# Side chains at the interface of a minibinder and PanD regulatory factor

The target was PanD regulatory factor, a bacterial protein from Pseudomonadota. Its binding site combined a loop, an adjoining helix and a stretch of β-sheet bearing several acidic side chains.

Target sequence, possibly a single domain of the protein: MKLTVECLTRLSSQDKIDLAKIWPHQNIELLEEGLTPDRRLFTARFNDRLLGGVLVEIEGEYAELSDLMVREVTRRRGVGQLLIDEARRQLPEVKEWWLATANHAAIKEEVLARFMVSCGFSPVSGGWRYIRRKETPLILDVINPEKP

Starting binder, a helical miniprotein of 65 residues: QTIEELIERLANAKNEEEFRQVFRQIRAYEEEYGLSREQRRAFRETFRAVLKYLGQLRALAAAAQ

The predicted pose of the binder on its target:
Amino acid sequence: MKLTVECLTRLSSQDKIDLAKIWPHQNIELLEEGLTPDRRLFTARFNDRLLGGVLVEIEGEYAELSDLMVREVTRRRGVGQLLIDEARRQLPEVKEWWLATANHAAIKEEVLARFMVSCGFSPVSGGWRYIRRKETPLILDVINPEKP
Amino acid sequence: QTIEELIERLANAKNEEEFRQVFRQIRAYEEEYGLSREQRRAFRETFRAVLKYLGQLRALAAAAQ
């Protein structure tokens, strides 16, 4: 069975057990109750078991990624990148993505930086930003409004 | 009762029952009136922080059994 990314709106009993292993300090029951069209949970599934997840909070054309976590045994297999790639693919209306460094303090800064760059994010104050190309002006195009 | 007061109460929730009660009131307010960008950001950040806090409490209680 292949590795897939799903946007979950309800959690099975096994899903909750798997997520508790991914996020041992998260209240999974209350997290499930908080899921809405603007607060989405994307998870990576392999052989019917959840291996990682990320929360996506959406506001118009903007979204914040939070609580990105992948089980230790799969950290080096690109599950994190797949989560981010698929979330962006399923939410084409979102033009700007944000990840706050403070919300991921458990990850070494160097490791997070390499990962975020591999996902196409650029560093900004307090975190990482991705702007979808050709549908939103590039930040570089606006940096110097005095030059044509 | 203002939305700012509800968000503050959410931030001070000490157990799951209180969190759930206040969270539902905020969601009802949002559905009825909407939230400004700043109010929504405050709500999201508060929700995330308190959810983790309550999860940590649950994990500690489970480890003590």

Binder helix 2 lay against the target helix around Leu30, while helix 3 ran from the target's Glu59 toward its His25 loop. All structures and outcomes here came from a model's predictions, and none was measured in an experiment. Each variant was made from the working design, the best so far, and compared with it. Substitutions always refer to the binder.

## 1. E16L

Binder Glu16, in helix 2, hydrogen-bonded to target Asn27 and rested against Leu30. Leucine ranked worse and was not kept. The model could not place this variant reliably, but a plausible cause was that a leucine side chain cannot form the hydrogen bond.

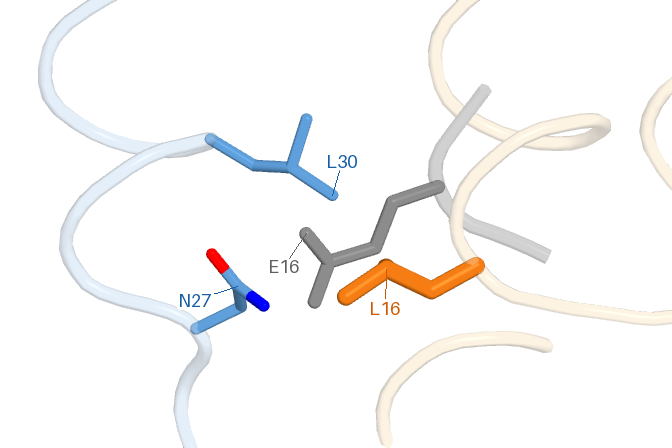
E16L, with the old side chain in gray, the new one in orange, and target Asn27 and Leu30 in blue. Only one of the repeated predictions is pictured each time, with dashes for its possible hydrogen bonds; the discussion ignores those that don't recur across predictions.

## 2. F47H/G55H

In helix 3, Phe47 lay against target Gly34 and Arg39, and Gly55 grazed target His25, Gln26 and Asn27. The pair of histidines was computed to be unfavorable and was dropped. No dependable binding geometry emerged. A more polar ring at 47 or crowding at 55 could each have been responsible.

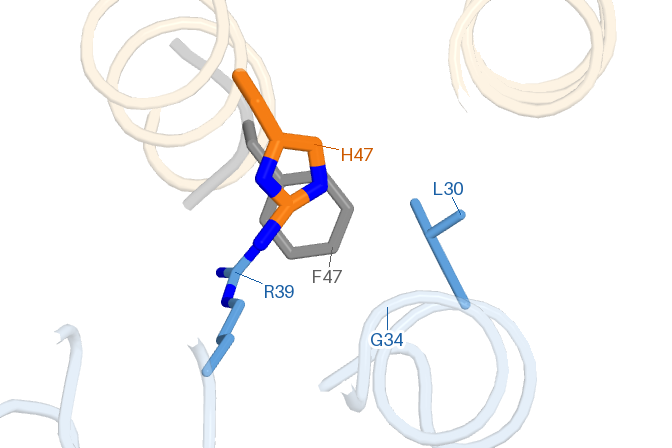
F47H near target Leu30, Gly34 and Arg39.

## 3. F19W

Phe19, in helix 2, made a hydrophobic contact with target Leu30. Tryptophan was predicted to be advantageous and entered the working design. It met the same leucine, although binder Arg37 lost contact with target Glu59, and binder Leu51 with target Asn27. The larger indole ring may have covered Leu30 more fully.

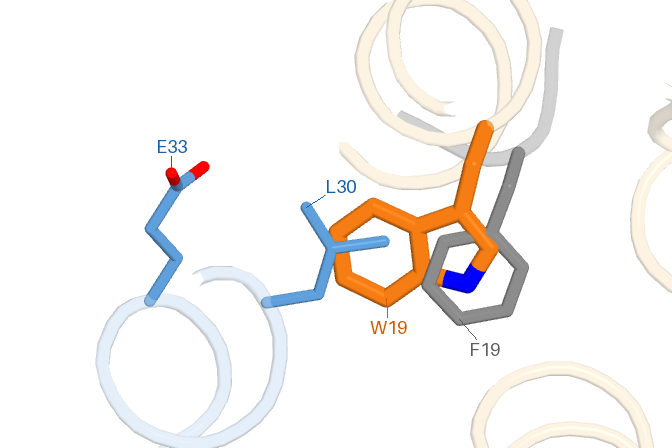
F19W beside target Leu30 and Glu33.

## 4. L51F/R58K

Leu51 of helix 3 nestled among target Gln26, Leu30 and Leu31, while Arg58 only brushed target Asn27 and Glu29. This variant ranked far worse and was discarded. Its position on the target was uncertain. A rigid phenyl ring may not have fitted the space that leucine filled, though the lysine could not be excluded as a cause.

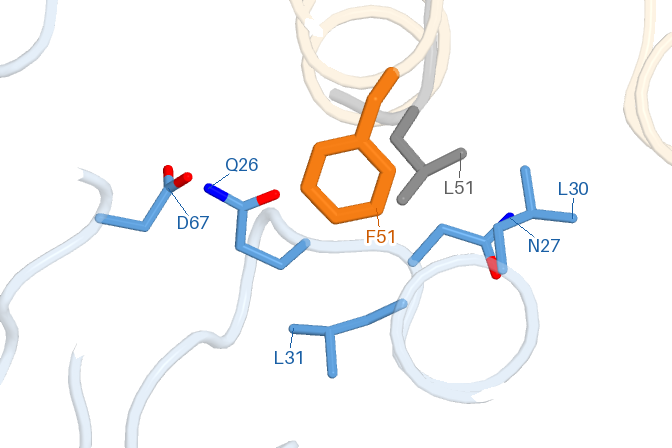
L51F among target Gln26, Asn27, Leu30, Leu31 and Asp67.

## 5. E16L

With Trp19 now present, binder Glu16 still hydrogen-bonded to target Asn27 and touched Leu30. Leucine was predicted to be severely damaging, so glutamate stayed. Again the model found no reliable arrangement. Losses in both backgrounds suggested that a hydrophobic side chain near Leu30 could not replace the polar link to Asn27.

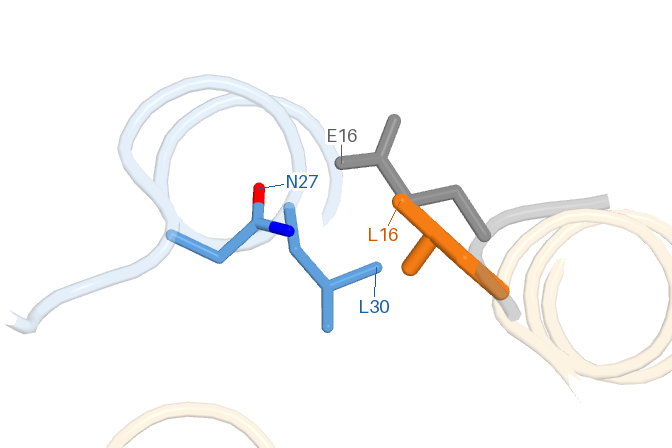
E16L next to target Asn27 and Leu30.

## 6. Y29F/R40K/R58Q

Tyr29 in helix 2 had no lasting target contact. In helix 3, Arg40 leaned on target Glu59, and Arg58 skimmed target Asn27 and Glu29. Together the substitutions were computed to be favorable, and all were carried forward.

Phe29 remained off the interface, Lys40 lightly touched Glu59, and Gln58 grazed Asn27. Elsewhere, binder Arg37 gained a salt bridge to target Glu59, and binder Phe47 reached target Leu31. Helix 3 may have settled more snugly, but no single substitution could be credited.

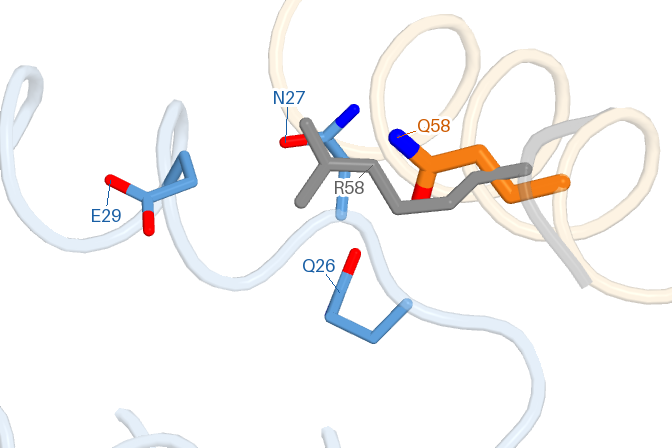
R58Q near target Gln26, Asn27 and Glu29.

## 7. R27D/R37K/L54I

Arg27 in helix 2 had no regular partner on the target. In helix 3, Arg37 formed its salt bridge with target Glu59, and Leu54 brushed target Asn27 and Leu30. The combination ranked far worse and was rejected. Without a trustworthy model of the complex, the cause stayed open: lysine's shorter reach, the charge reversal at 27 and a β-branched residue within a helix were all candidates.

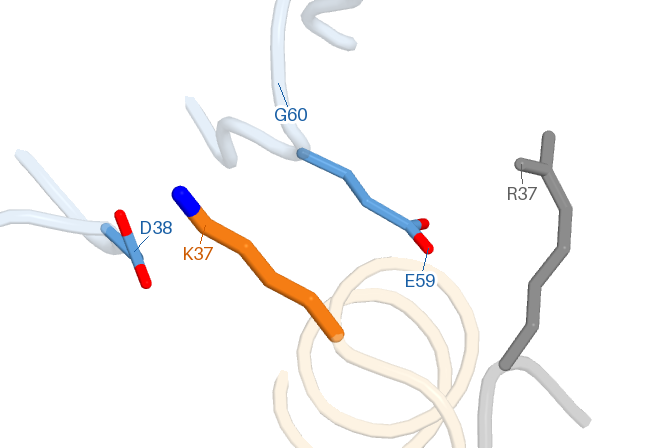
R37K, laid onto the earlier design's pose, with target Asp38, Glu59 and Gly60.

## 8. R24A/S36T/F47L

Neither Arg24 in helix 2 nor Ser36 in the following loop steadily touched the target, whereas Phe47 contacted target Leu31, Gly34 and Arg39. The substitutions were predicted to be tolerated, with no clear gain, and the working design stood.

Leu47 retained only Arg39, and binder Leu51 lost target Leu31, but binder Arg41 gained a salt bridge to target Glu59. That new charge pair may have offset the reduced packing.

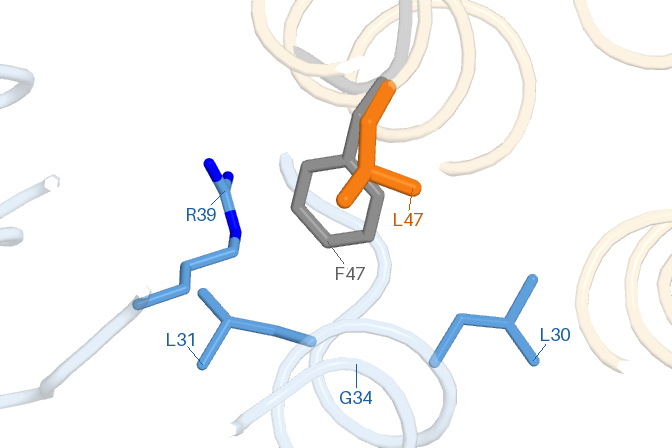
F47L with target Leu30, Leu31, Gly34 and Arg39.

## 9. V50A

Val50 sat in helix 3 without a persistent target contact. Alanine ranked better and joined the working design. It too stayed off the target, while binder Arg48 picked up a contact with target Ser66. Because alanine suits a helix better than β-branched valine does, the benefit may have come indirectly, through the shape or stability of helix 3.

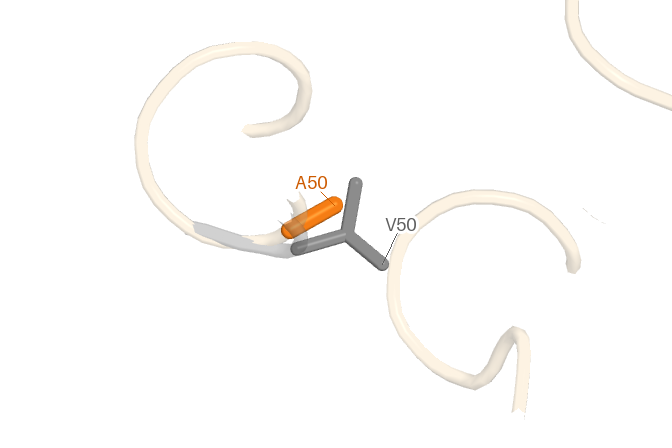
V50A, with no target residue close enough to be drawn.

## 10. F47I

The ring of binder Phe47 spanned target Leu31, Gly34 and Arg39. Isoleucine was computed to be strongly unfavorable and was not adopted. It reached only Arg39, and binder Arg48 lost target Leu55.

Glycine leaves an open patch on a helix, which a broad, flat ring probably covered better. Leucine had lost the same ring contacts in variant 8 without a net penalty, so either the accompanying substitutions had compensated or isoleucine's β-branching carried an extra cost.

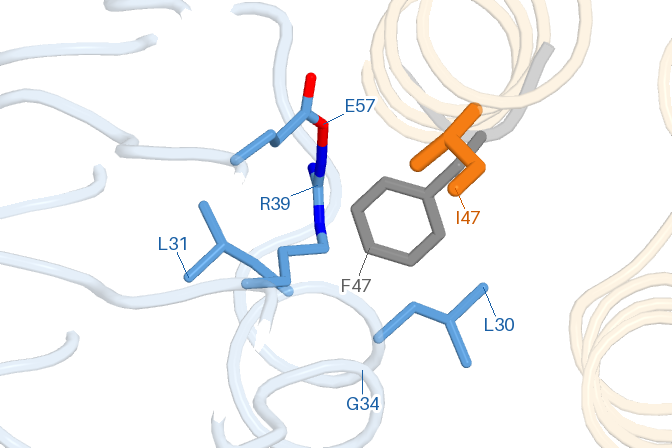
F47I with target Leu30, Leu31, Gly34, Arg39 and Glu57.

## 11. R24A/A59Y

Binder Arg24 had no consistent target partner, and Ala59, late in helix 3, only just reached target His25. The pair was predicted to be advantageous, and both substitutions were kept.

Ala24 stayed clear of the target. Tyr59 lay against target Pro24 and His25, and binder Gln56 gained a hydrogen bond to His25. Aromatic rings pack well with proline and histidine, making tyrosine the likelier contributor, although it was not tested alone.

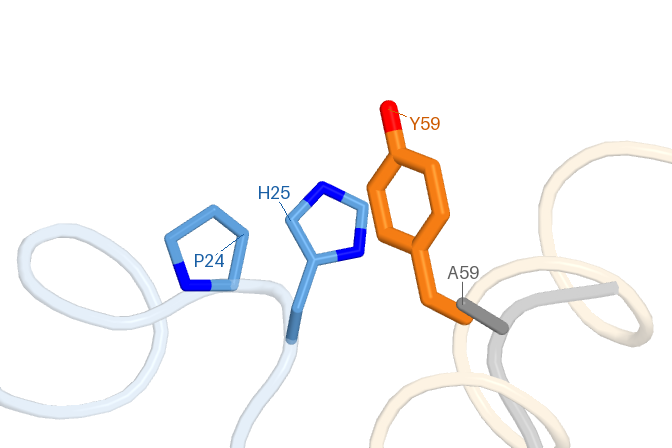
A59Y beside target Pro24 and His25.

## 12. K40A/Q56E/A63E

Along helix 3, Lys40 by now rested on target Glu59, Gln56 both lay against and hydrogen-bonded to target His25, and Ala63 had no stable contact. The variant ranked about the same and was not taken up. Ala40 left the interface, Glu63 stayed outside it, and Glu56 kept only the hydrogen bond. The packing at 40 and 56 therefore seemed dispensable in this setting.

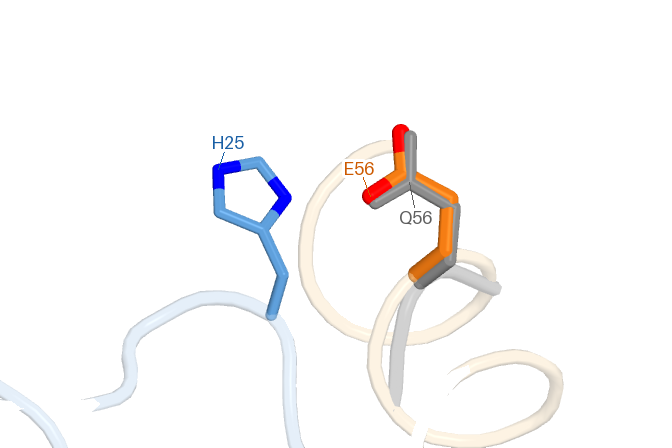
Q56E facing target His25.

## 13. Q56E

Here binder Gln56, with its packing and hydrogen bond to target His25, was replaced alone. Glutamate was predicted to be tolerated, leaving the working design unchanged. The hydrogen bond survived while the packing did not. Both side chains can accept a hydrogen bond from histidine, which probably explained their similar ranking.

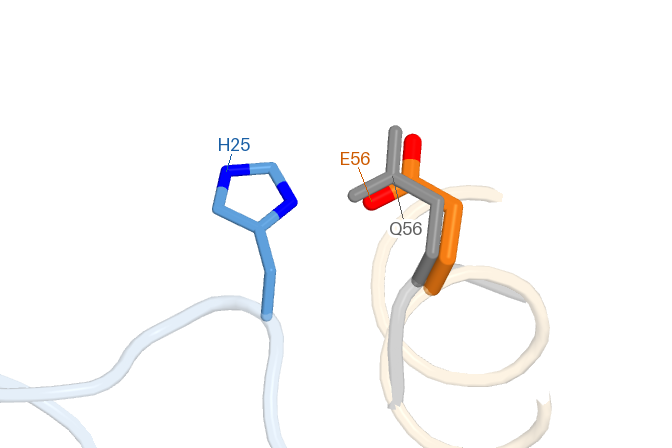
Q56E and target His25.

## 14. E30K/K52H/Q56E

Glu30 in helix 2 had no sustained target contact. In helix 3, Lys52 formed a salt bridge with target Asp67, and Gln56 engaged target His25. This set was computed to be highly unfavorable and was set aside.

Lys30 gained a salt bridge to target Asp38, His52 touched target Gln26 and hydrogen-bonded to Asp67, and Glu56 kept the bond to His25. However, binder Phe47 lost target Leu31, and binder Arg48 lost its packing against target Leu55 and Glu57. Since Q56E alone was neutral, suspicion fell on the other substitutions, perhaps through loss of the charge pair with Asp67.

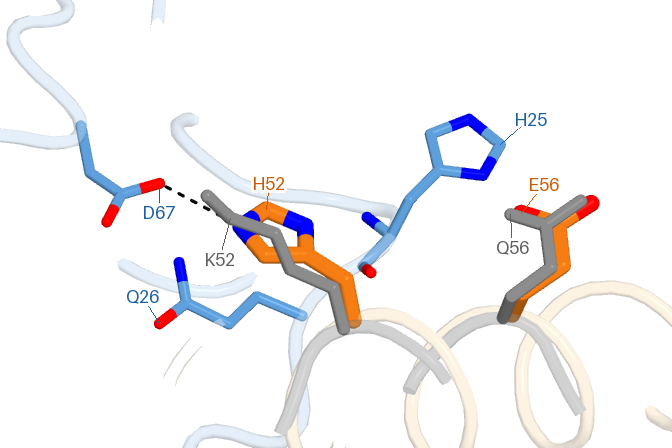
K52H and Q56E with target His25, Gln26 and Asp67.

## 15. R44K

Arg44 of helix 3 lay along target Glu57 and formed a salt bridge with Glu59. Lysine ranked worse, and arginine remained. Lys44 still touched Glu57 but paired with target Glu64 instead, while binder Arg48 lost its packing against Glu57. Positive charge alone appeared insufficient; arginine's reach and broad guanidinium group probably suited this acidic cluster better.

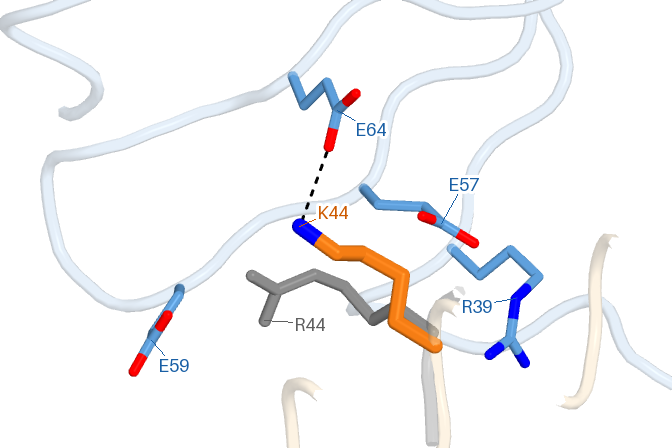
R44K among target Arg39, Glu57, Glu59 and Glu64.

## 16. R20N/G55N/Q56S

Arg20 in helix 2 contacted target Leu30 and formed a salt bridge with Glu33. Binder Gly55 skirted the target loop from Pro24 to Asn27, where binder Gln56 bonded to His25. The substitutions were predicted to be very damaging, and none was retained.

The binder could not be positioned with confidence. Shorter side chains at 20 and 56 may have missed their partners, or asparagine at 55 may have crowded the loop.

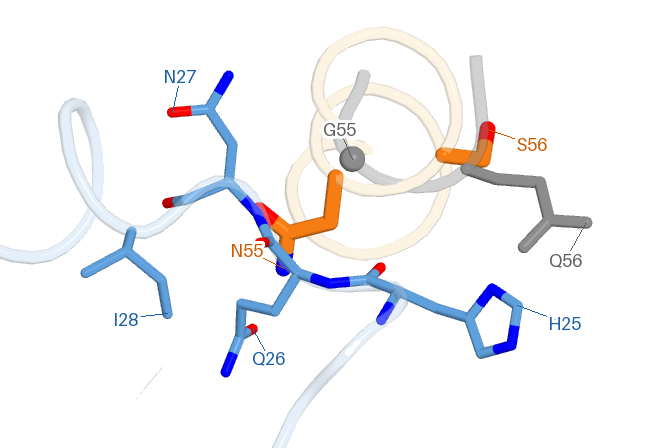
G55N and Q56S, laid onto the earlier design's pose, with target His25, Gln26, Asn27 and Ile28.

## 17. W19F/Y59A

These substitutions restored the starting residues where Trp19 touched target Leu30 and Tyr59 covered target Pro24 and His25. The result ranked far worse, so the working design was preserved.

Phe19 still met Leu30, but Ala59 scarcely reached the loop. Binder Lys40, Phe47 and Arg48 lost contacts with target Glu59, Leu31 and Leu55, respectively. Binder Arg44 gained a salt bridge to target Glu57, and binder Lys52 a contact with target Gln26, evidently too little to compensate. The large rings may have helped seat the whole interface, though their shares were not separated here.

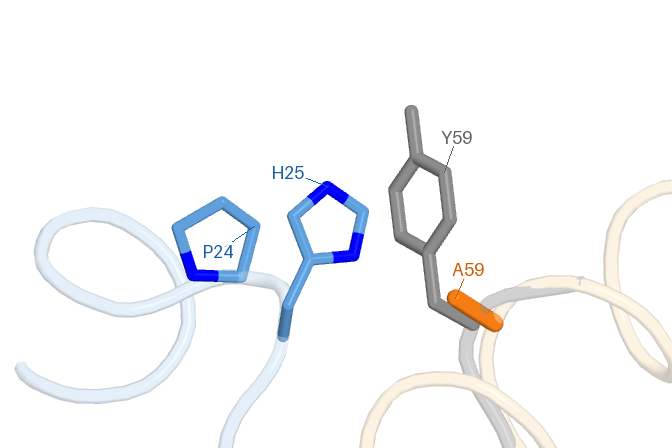
Y59A beside target Pro24 and His25.

## 18. T2S

Thr2, in the binder's N-terminal loop, made no regular contact with the target. Serine was computed to be neutral and was not carried forward. It also stayed off the interface. Binder Arg37 lost its salt bridge to target Glu59, and binder Arg48 its packing against target Glu57, distant changes that contacts at position 2 did not explain.

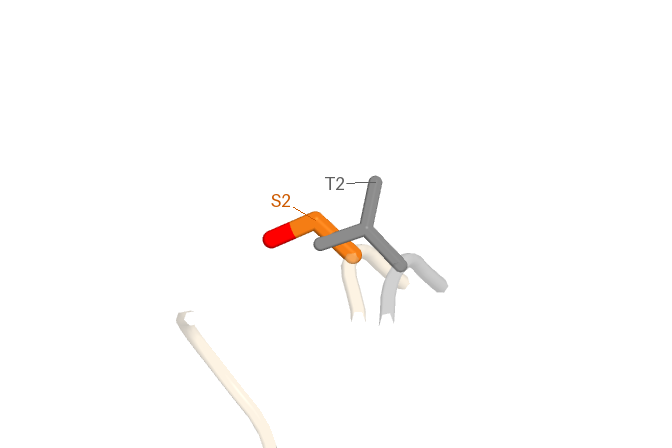
T2S, with no target residue near enough to be shown.

## The final design and what the target favored

The best design was variant 11, which carried F19W/R24A/Y29F/R40K/V50A/R58Q/A59Y. It ranked far better than the start, and its interface was predicted with confidence.

Final sequence: QTIEELIERLANAKNEEEWRQVFAQIRAFEEEYGLSREQKRAFRETFRAALKYLGQLQYLAAAAQ

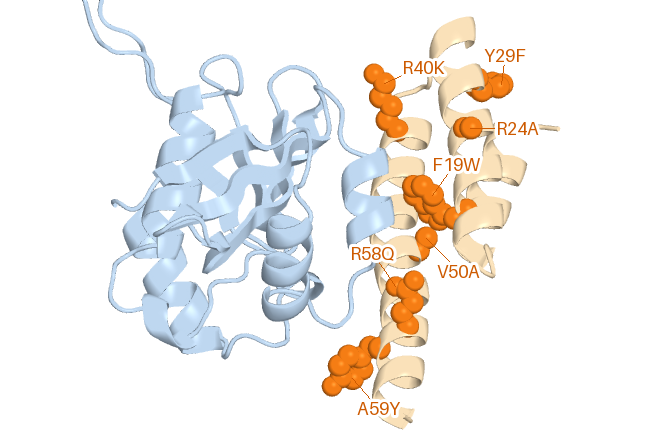
The whole final complex, with the target in pale blue, the binder in pale orange and side chains that differ from the start as orange spheres.

The predictions favored a hydrophobic center over the target helix, with binder Trp19 on Leu30, Phe23 on Gly34, Leu51 on Leu30 and Leu31, and Phe47 across Leu31, Gly34 and Arg39. Basic binder residues met the target's acidic groups around it: Arg20 paired with Glu33, Arg37 and Arg44 with Glu59, Arg48 with Glu57 and Glu64, and Lys52 with Asp67. Several of these, including Phe23 and Arg48, were never varied, so their roles rested on modelled contacts alone.

At the target loop, the predictions favored hydrogen-bonding partners and an aromatic ring. Binder Glu16, Gln58 and the backbone of Leu51 bonded to target Asn27. Either glutamine or glutamate at binder position 56 served target His25, and binder Tyr59 covered Pro24 and His25. Away from the interface, alanine was preferred to valine at 50.

The clearest binder residues to avoid were leucine at 16, isoleucine at 47 and lysine at 44, each predicted to be damaging on its own. Added bulk at 51 or 55 and loss of positive charge at 20 or 52 also looked risky, but that evidence came only from variants with several substitutions.